Nanobody designs against LptC

The target was the LPS export ABC transporter protein LptC from the Bacteroidota/Chlorobiota group.

Target sequence: MEDQKMRPARYLSLFMVTALLFAGTACNKFVVKNVDYSHKIESVLTPDETGSVTDVRHGISFNINPFLKQEFGEDSSHTVDEVRLIRDSKGYYFITANDFKHVYVMEPEKSELKLENRIKVSDSGLNAPAFNMRDTMVQLIQSDSNTVVTLSAKGKIKQEEQS

Starting nanobody, numbered sequentially rather than by an antibody scheme: QVQLQESGGGLVEAGGSLRLSCLGSGLFSSIHVIGWFRQAPGKEREFVASINLRTGSTNYADSVKGRFTISRDNAKNTVYLQMSSLKPEDTAVYYCAGYELWKPAVWGQGTQVTVSS

Predicted complex (target, then binder):
């Protein structure tokens, strides 16, 4: 069946046709498998001095400061030491950090990362959040372990009861 | 658009050295991180090394620490991967990737490195 993933160099080794006919145009078409080449495991990332965050394994870079401003206000000096990121099976990125009230969902486009959703997950701020992948679904877990939230790019899915 | 071109691959005996180059063109000034990856036949692509072009900070995969060195020449829009003490398991196609804020990574076309026993 059809698999689509970033596989740039394999196609370039093909010599059945003058390679120059393929060089620029063929690079935009990739065969992608149902299994993503990206790591399924959560990334824990440290912003640099300018707020830039780069996840080399998942192939993205962004700045956390716009999210900090949305969470804590334009004039806040709030910072985060760690940014939590996971990618779901459809290629959406889920981003959050300690004290955030939301999970930010980014959609990869051809030339841009686009904010797809901003999912409210806490009224008072997350406490040492982490992501997990379970049964192809993203789970958000907090350190006090009383709450597990299952997420999709569209929002919360069948929220578990508080215990 | 940023374009990246790898060069410097080839055939080398085990224990030998090669230097790979990643040459950037276009809007290269918007790239703030360059990474090297490799993919052996039948295997998933794996991380090798990265460098932050603004700070010079580097990271390496454990499998190459002490043997590979990533460096930059910002005046030439070029990032190098110096590979030493090469082993047959280093045989792969090597790719460079460039990272811009709010964009997916851009990739070079790859250069073959073959290490013979």
């Amino acid at each position: 069946m059809e698999d689509q993933k970033m596989r740039p160099a394999r196609y370039l080794s093909l010599f059945m046709v003058t390679a120059l006919l393929f060089a620029g145009t063929a690079c935009n078409k990739f065969v992608v498998k149902n299994v993503d080449y990206s790591h399924k495991i959560e990334s824990v990332l440290t912003p640099d001095e300018t707020g830039s965050v780069t996840d080399v394994r998942h192939g993205i870079s962004f700045n956390i400061n716009p999210f900090l401003k949305q969470e804590f206000g334009e004039d806040s000096s709030h910072t985060v030491d760690e940014v939590r990121l996971i990618r779901d099976s459809k290629g959406y990125y889920f981003i959050t950090a300690n004290d955030f009230k939301h999970v930010y969902v980014m959609e990869p486009e051809k030339s841009e990362l686009k904010l797809e959703n901003r999912i409210k997950v806490s009224d008072s701020g997350l406490n040492a959040p982490a992501f997990n992948m379970r049964d192809t679904m993203v789970q958000l877990i907090q350190s006090d372990s009383n709450t597990v939230v299952t997420l999709s790019a569209k929002g919360k899915i069948k929220q578990e009861e508080q215990s | 658009q940023v374009q990246l071109q790898e060069s410097g691959g080839g055939l080398v005996e085990a224990g030998g050295s090669l230097r790979l180059s990643c040459l950037g063109s276009g809007l290269f000034s918007s790239i703030h991180v360059i990474g090297w990856f490799r993919q052996a036949p039948g295997k998933e692509r794996e991380f090798v090394a990265s460098i932050n072009l603004r700070t010079g900070s580097t990271n390496y995969a454990d499998s190459v620490k002490g043997r590979f060195t990533i460096s930059r020449d910002n005046a030439k829009n070029t990032v190098y991967l110096q590979m030493s003490s090469l082993k047959p398991e280093d045989t792969a196609v090597y790719y460079c990737a460039g990272y811009e804020l709010w964009k997916p990574a851009v990739w070079g076309q790859g250069t073959q490195v073959t290490v013979s026993s």

All structures and outcomes here were computed, and no affinity was measured.

Design 1 introduced S50N in CDR2 and P104W in CDR3. Ser50 had grazed target Val56, and Pro104 had rested against target Ser111 and Glu112. Predicted affinity was far lower, and the starting sequence remained the baseline. No reliable complex emerged, so neither mutation could be singled out.

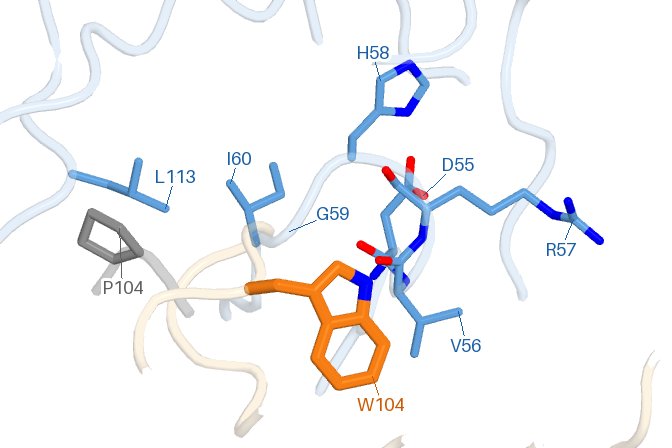
P104W near target Gly59, Ile60 and Leu113, with the old side chain gray, the new one orange and target residues blue. These views use one predicted model apiece and draw its polar contacts as dashes; some don't hold up in repeat predictions, and the text doesn't count them.

Design 2 carried K103R and P104Y in CDR3. Lys103 had only brushed target residues 59–61 and 111–113, while Pro104 lay against target Ser111 and Glu112. The pair was predicted to improve binding and became the baseline. In a shifted pose, Arg103 formed a salt bridge with target Glu112 and a hydrogen bond to Ser111. Tyr104 nestled among target Ile60, Tyr93, Pro108, Ser111 and Leu113, hydrogen-bonded to Arg87 and Tyr93, and paired its backbone with Ser111. Charge pairing and broader aromatic contact may both have helped.

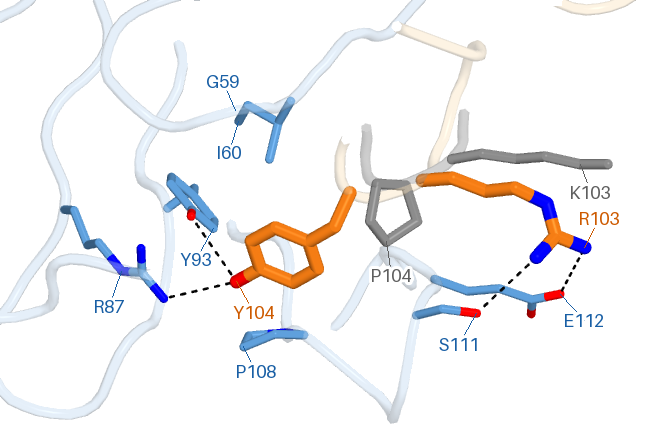
K103R and P104Y with target Ile60, Arg87, Tyr93, Pro108, Ser111 and Glu112.

Design 3 combined Y99L and E100F in CDR3. Tyr99 had covered target Thr54, Val56, Gly59 and Ile60 and hydrogen-bonded to the Val56 backbone, whereas Glu100 only skimmed target Ser61. It ranked far worse and was dropped. The model could not place it with confidence, perhaps because leucine lacked the flat ring or phenylalanine disturbed the loop.

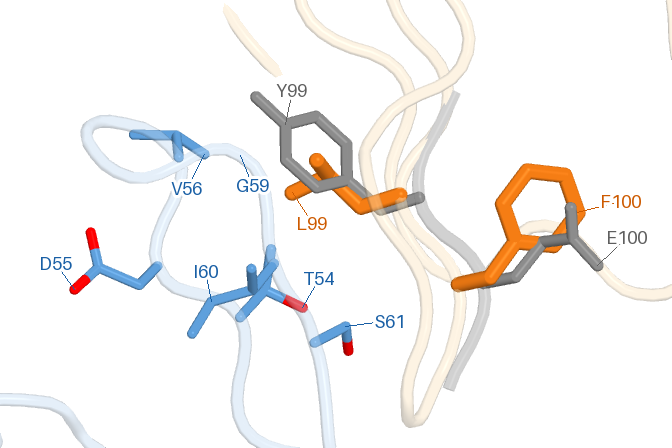
Y99L and E100F near target Thr54, Val56, Gly59 and Ser61.

Design 4 changed the same ring and its lightly engaged neighbor with Y99F and E100Q. Predicted affinity was higher, and both mutations joined the baseline. Phe99 kept the ring's contacts and added target Ser61, which Gln100 still only skimmed. The pose moved, costing the hydrogen bonds from Arg54 to target Thr50 and from Arg103 to target Ser111. The tyrosine hydroxyl appeared dispensable, although removing the charge at position 100 could also have driven the gain.

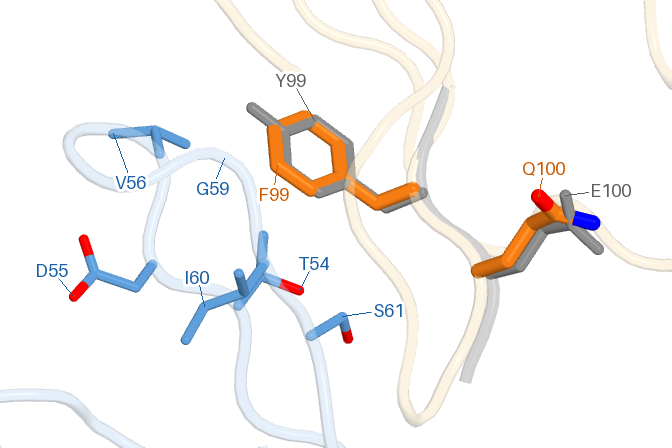
Y99F and E100Q near target Thr54, Val56, Gly59, Ile60 and Ser61.

Design 5 paired R54L in CDR2 with Y104R. Arg54 now scarcely reached target Thr50, while Tyr104 occupied the patch around target Ile60, Tyr93 and Leu113. The mutations were predicted to impair binding severely and were discarded. Leu54 found no stable partner, and in the altered pose Arg104 kept only its contact with target Pro108 and backbone bond to Ser111. Arg103 regained its hold on target Ser111, but a charged chain at 104 probably suited this largely nonpolar patch poorly.

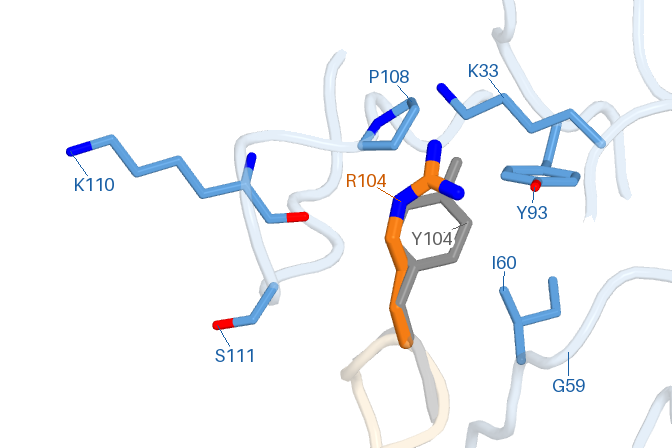
Y104R with target Ile60, Tyr93, Pro108 and Ser111.

Design 6 made F99I and W102V in CDR3. Phe99 had spanned the target surface from Thr54 to Ser61. Trp102 had lain against target Phe62, Asn63, Phe67 and Met106, with backbone hydrogen bonds to Ser61 and Leu113. This design ranked far worse, leaving the baseline unchanged. It had no dependable binding pose, and the smaller, branched side chains likely could not cover what the rings had.

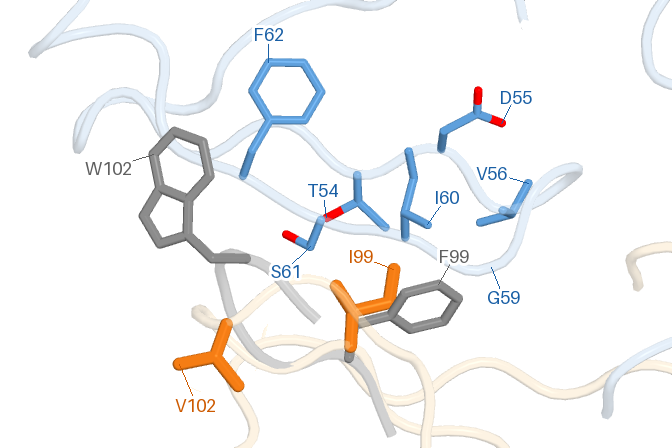
F99I and W102V near target Thr54, Val56, Ser61 and Phe62.

Design 7 brought H32T in CDR1 together with R54N. His32 had hydrogen-bonded to target Ser61, and Arg54 was marginal at target Thr50. Predicted affinity was much lower, so neither was kept. The nanobody shifted and Arg103 gained contact with target Ser111, but Thr32 and Asn54 only grazed their old partners. Threonine may have been too short to maintain the hydrogen bond.

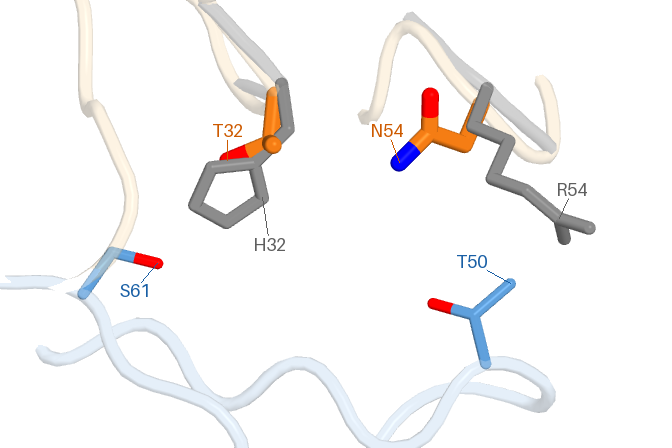
H32T and R54N with target Ser61 and Thr50.

Design 8 introduced W102R and R103K, replacing the indole beside target Phe62, Phe67 and Met106 and the arginine paired with target Glu112. It was predicted to diminish binding sharply and was set aside. No trustworthy pose resulted. Placing a charge among those hydrophobic residues was a plausible cause, though lysine could have contributed.

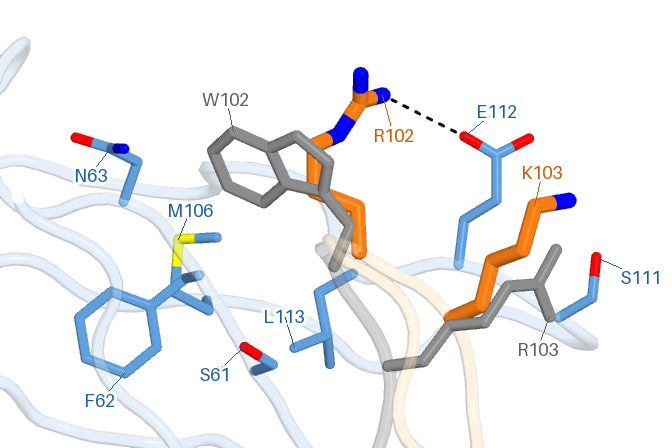
W102R and R103K near target Phe62, Met106 and Glu112.

Design 9 combined S57R in CDR2 with Y104L. Ser57 had no consistent target contact, while Tyr104 reached target Ile60, Tyr93 and Leu113. It ranked worse, and the baseline stood. Arg57 just reached target Glu49, and Leu104 retained only target Pro108 and Ser111, including the backbone bond. As the pose changed, Arg103 recovered its hydrogen bond to target Ser111, but Thr55 lost target Glu49 and Phe99 lost target Ser61. Hydrophobicity alone seemed insufficient without tyrosine's reach and hydroxyl.

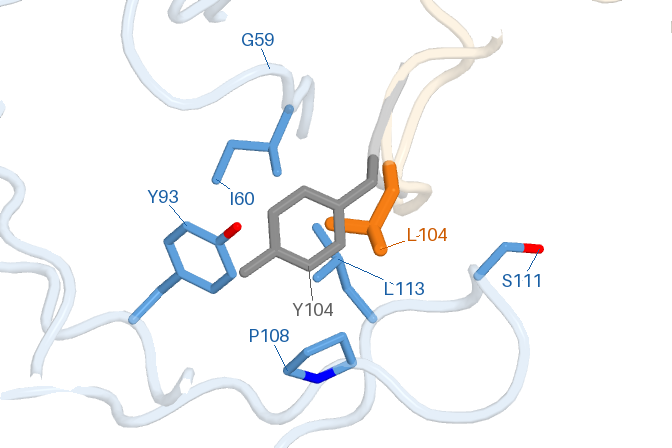
Y104L with target Ile60, Tyr93, Pro108, Ser111 and Leu113.

Design 10 carried Y104P and A105G in CDR3. Tyr104 had paired its backbone with target Ser111, and Ala105 had sat against target Gly59 with a similar backbone bond. Predicted affinity was far lower, and the pair was dropped. The docking was uncertain. Proline lacks both the aromatic ring and a backbone NH, and glycine may have loosened the loop further.

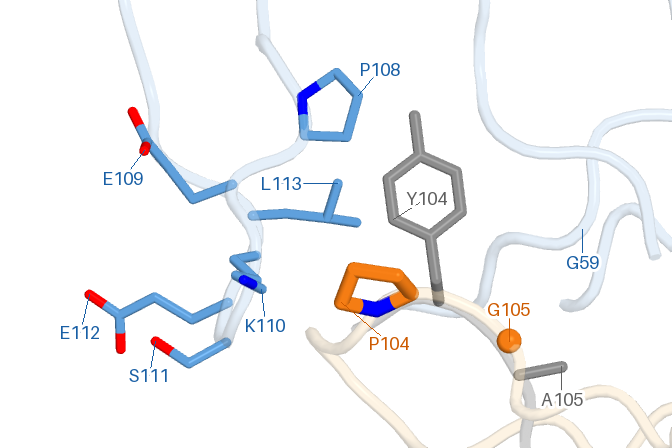
Y104P and A105G near target Gly59, Pro108 and Ser111.

Design 11 joined H32N to Y104P, altering the hydrogen-bond partners of target Ser61 and Tyr93. It ranked far worse and was not retained. Again no credible complex formed. Because the starting nanobody had docked with Pro104, proline alone was an incomplete explanation, and losing His32 may have added to the cost.

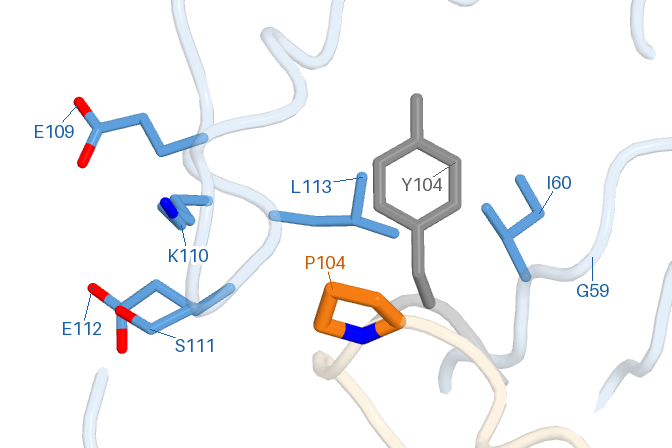
Y104P near target Ile60, Ser111 and Leu113.

Design 12 made L101V and A105Y in CDR3. Leu101 had leaned on target Ser61 and Phe62, and Ala105 lay close against target Gly59. These mutations were predicted to impair binding greatly and were discarded. Without a reliable pose the cause stayed uncertain, but tyrosine may have crowded the backbone pairing while valine shortened a useful contact.

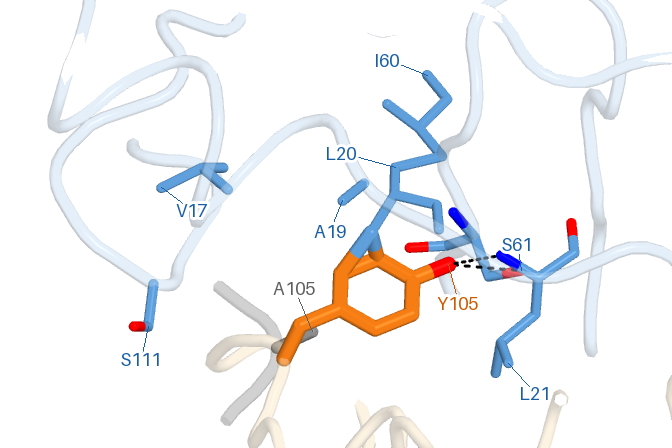
A105Y with target Ile60, Ser61 and Ser111.

Design 13 paired I31V in CDR1 with R54I. Ile31 had no persistent target contact, and Arg54 only brushed target Thr50. The pair was predicted to boost binding and became the baseline. Val31 remained disengaged, Ile54 still only brushed target Thr50, and a shift in pose took Leu101 off target Ser61. The contacts did not explain the gain.

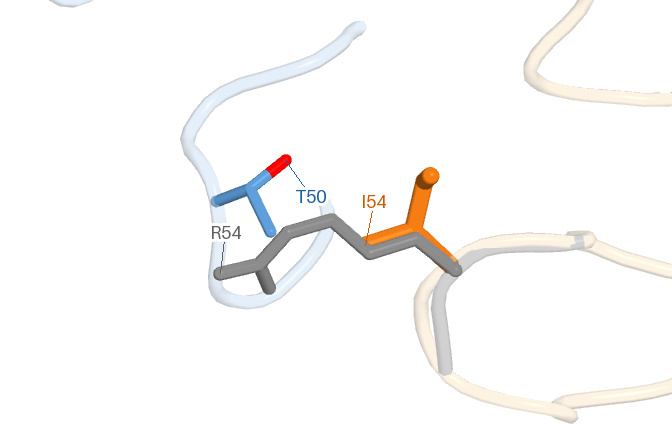
R54I beside target Thr50.

Design 14 introduced I34V in CDR1 and S57H in CDR2, where neither original residue held a lasting target contact. Predicted affinity was essentially unchanged, and the baseline stayed. Neither replacement engaged the target, consistent with peripheral roles, although Thr55 lost contact with target Glu49.

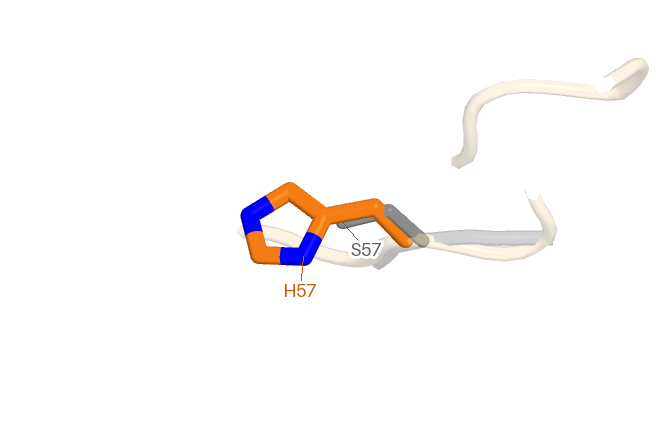
S57H, with no target residue near enough to be shown.

Design 15 combined I54R and R103K. Ile54 had grazed target Thr50, and Arg103 held the salt bridge to target Glu112. It ranked far worse and was dropped. In a shifted pose, Arg54 hydrogen-bonded to target Thr50 and Ser52, and Leu101 regained target Ser61. Lys103 still touched target Glu112 but made no salt bridge. Since earlier baselines had tolerated Arg54, the lysine was the likelier liability, perhaps lacking the reach and geometry of arginine's guanidinium group.

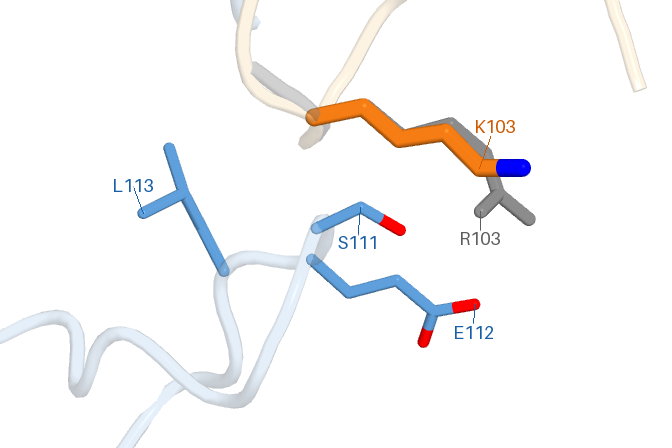
R103K with target Ser111, Glu112 and Leu113.

Design 16 carried W102M and R103W, changing the ring against target Phe62 and Phe67 and the charge facing target Glu112. Predicted affinity was much lower, and the baseline held. The model found no convincing pose. Methionine probably replaced the broad indole poorly, and tryptophan could not form the salt bridge.

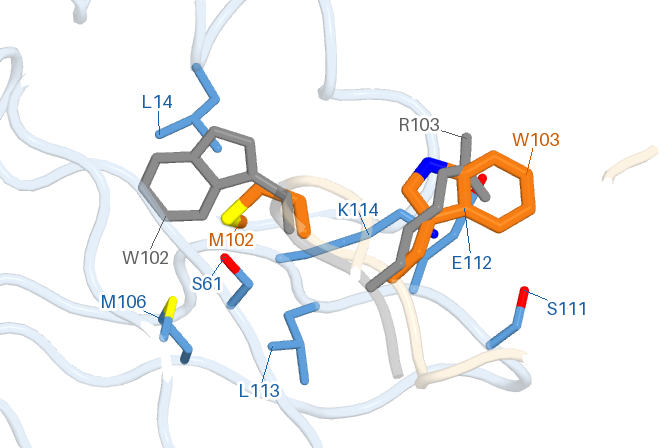
W102M and R103W near target Met106, Glu112 and Leu113.

Design 17 made F99H and R103M. Phe99 had covered target Val56, Ile60 and their neighbors, while Arg103 paired with target Glu112. The mutations were predicted to diminish binding greatly and were not kept. No pose could be trusted. A more polar ring and the loss of the positive charge were both plausible causes.

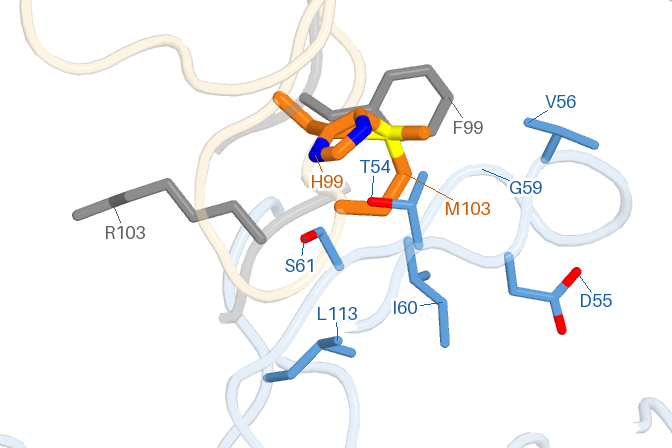
F99H and R103M near target Val56, Ile60, Ser61 and Leu113.

Design 13 was the best overall, carrying I31V, R54I, Y99F, E100Q, K103R and P104Y. It ranked far better than the start and had a confidently predicted interface.

Its sequence: QVQLQESGGGLVEAGGSLRLSCLGSGLFSSVHVIGWFRQAPGKEREFVASINLITGSTNYADSVKGRFTISRDNAKNTVYLQMSSLKPEDTAVYYCAGFQLWRYAVWGQGTQVTVSS

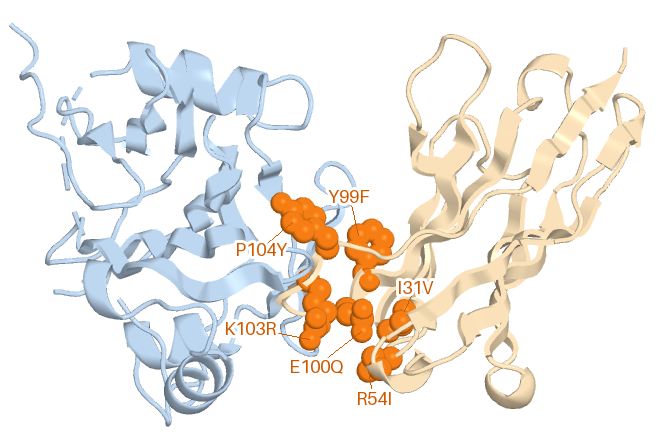
The whole complex, with the target pale blue, the nanobody pale orange and side chains differing from the start as orange spheres.

The predictions favored an interface carried by CDR3, with backbone bonds from Trp102, Tyr104 and Ala105 to target Ser61, Leu113, Ser111 and Gly59. Preferred side chains were a nonpolar ring at 99 over target Val56 and Ile60, leucine at 101, tryptophan at 102 against target Phe62, Phe67 and Met106, arginine at 103 for target Glu112, tyrosine at 104 reaching target Tyr93, and a small alanine at 105. In support, His32 hydrogen-bonded to target Ser61, framework Phe37 and Phe47 met target Val56, and Asn52 and Thr55 engaged target Asp48.

The predictions disfavored losing the rings at 99, 102 or 104, putting charge at 102 or 104, and replacing His32 or Arg103, even with lysine for the latter. Extra hydrogen bonds from position 54 did not make up for a lost salt bridge. Because mutations came in pairs, each single-position preference remained an inference.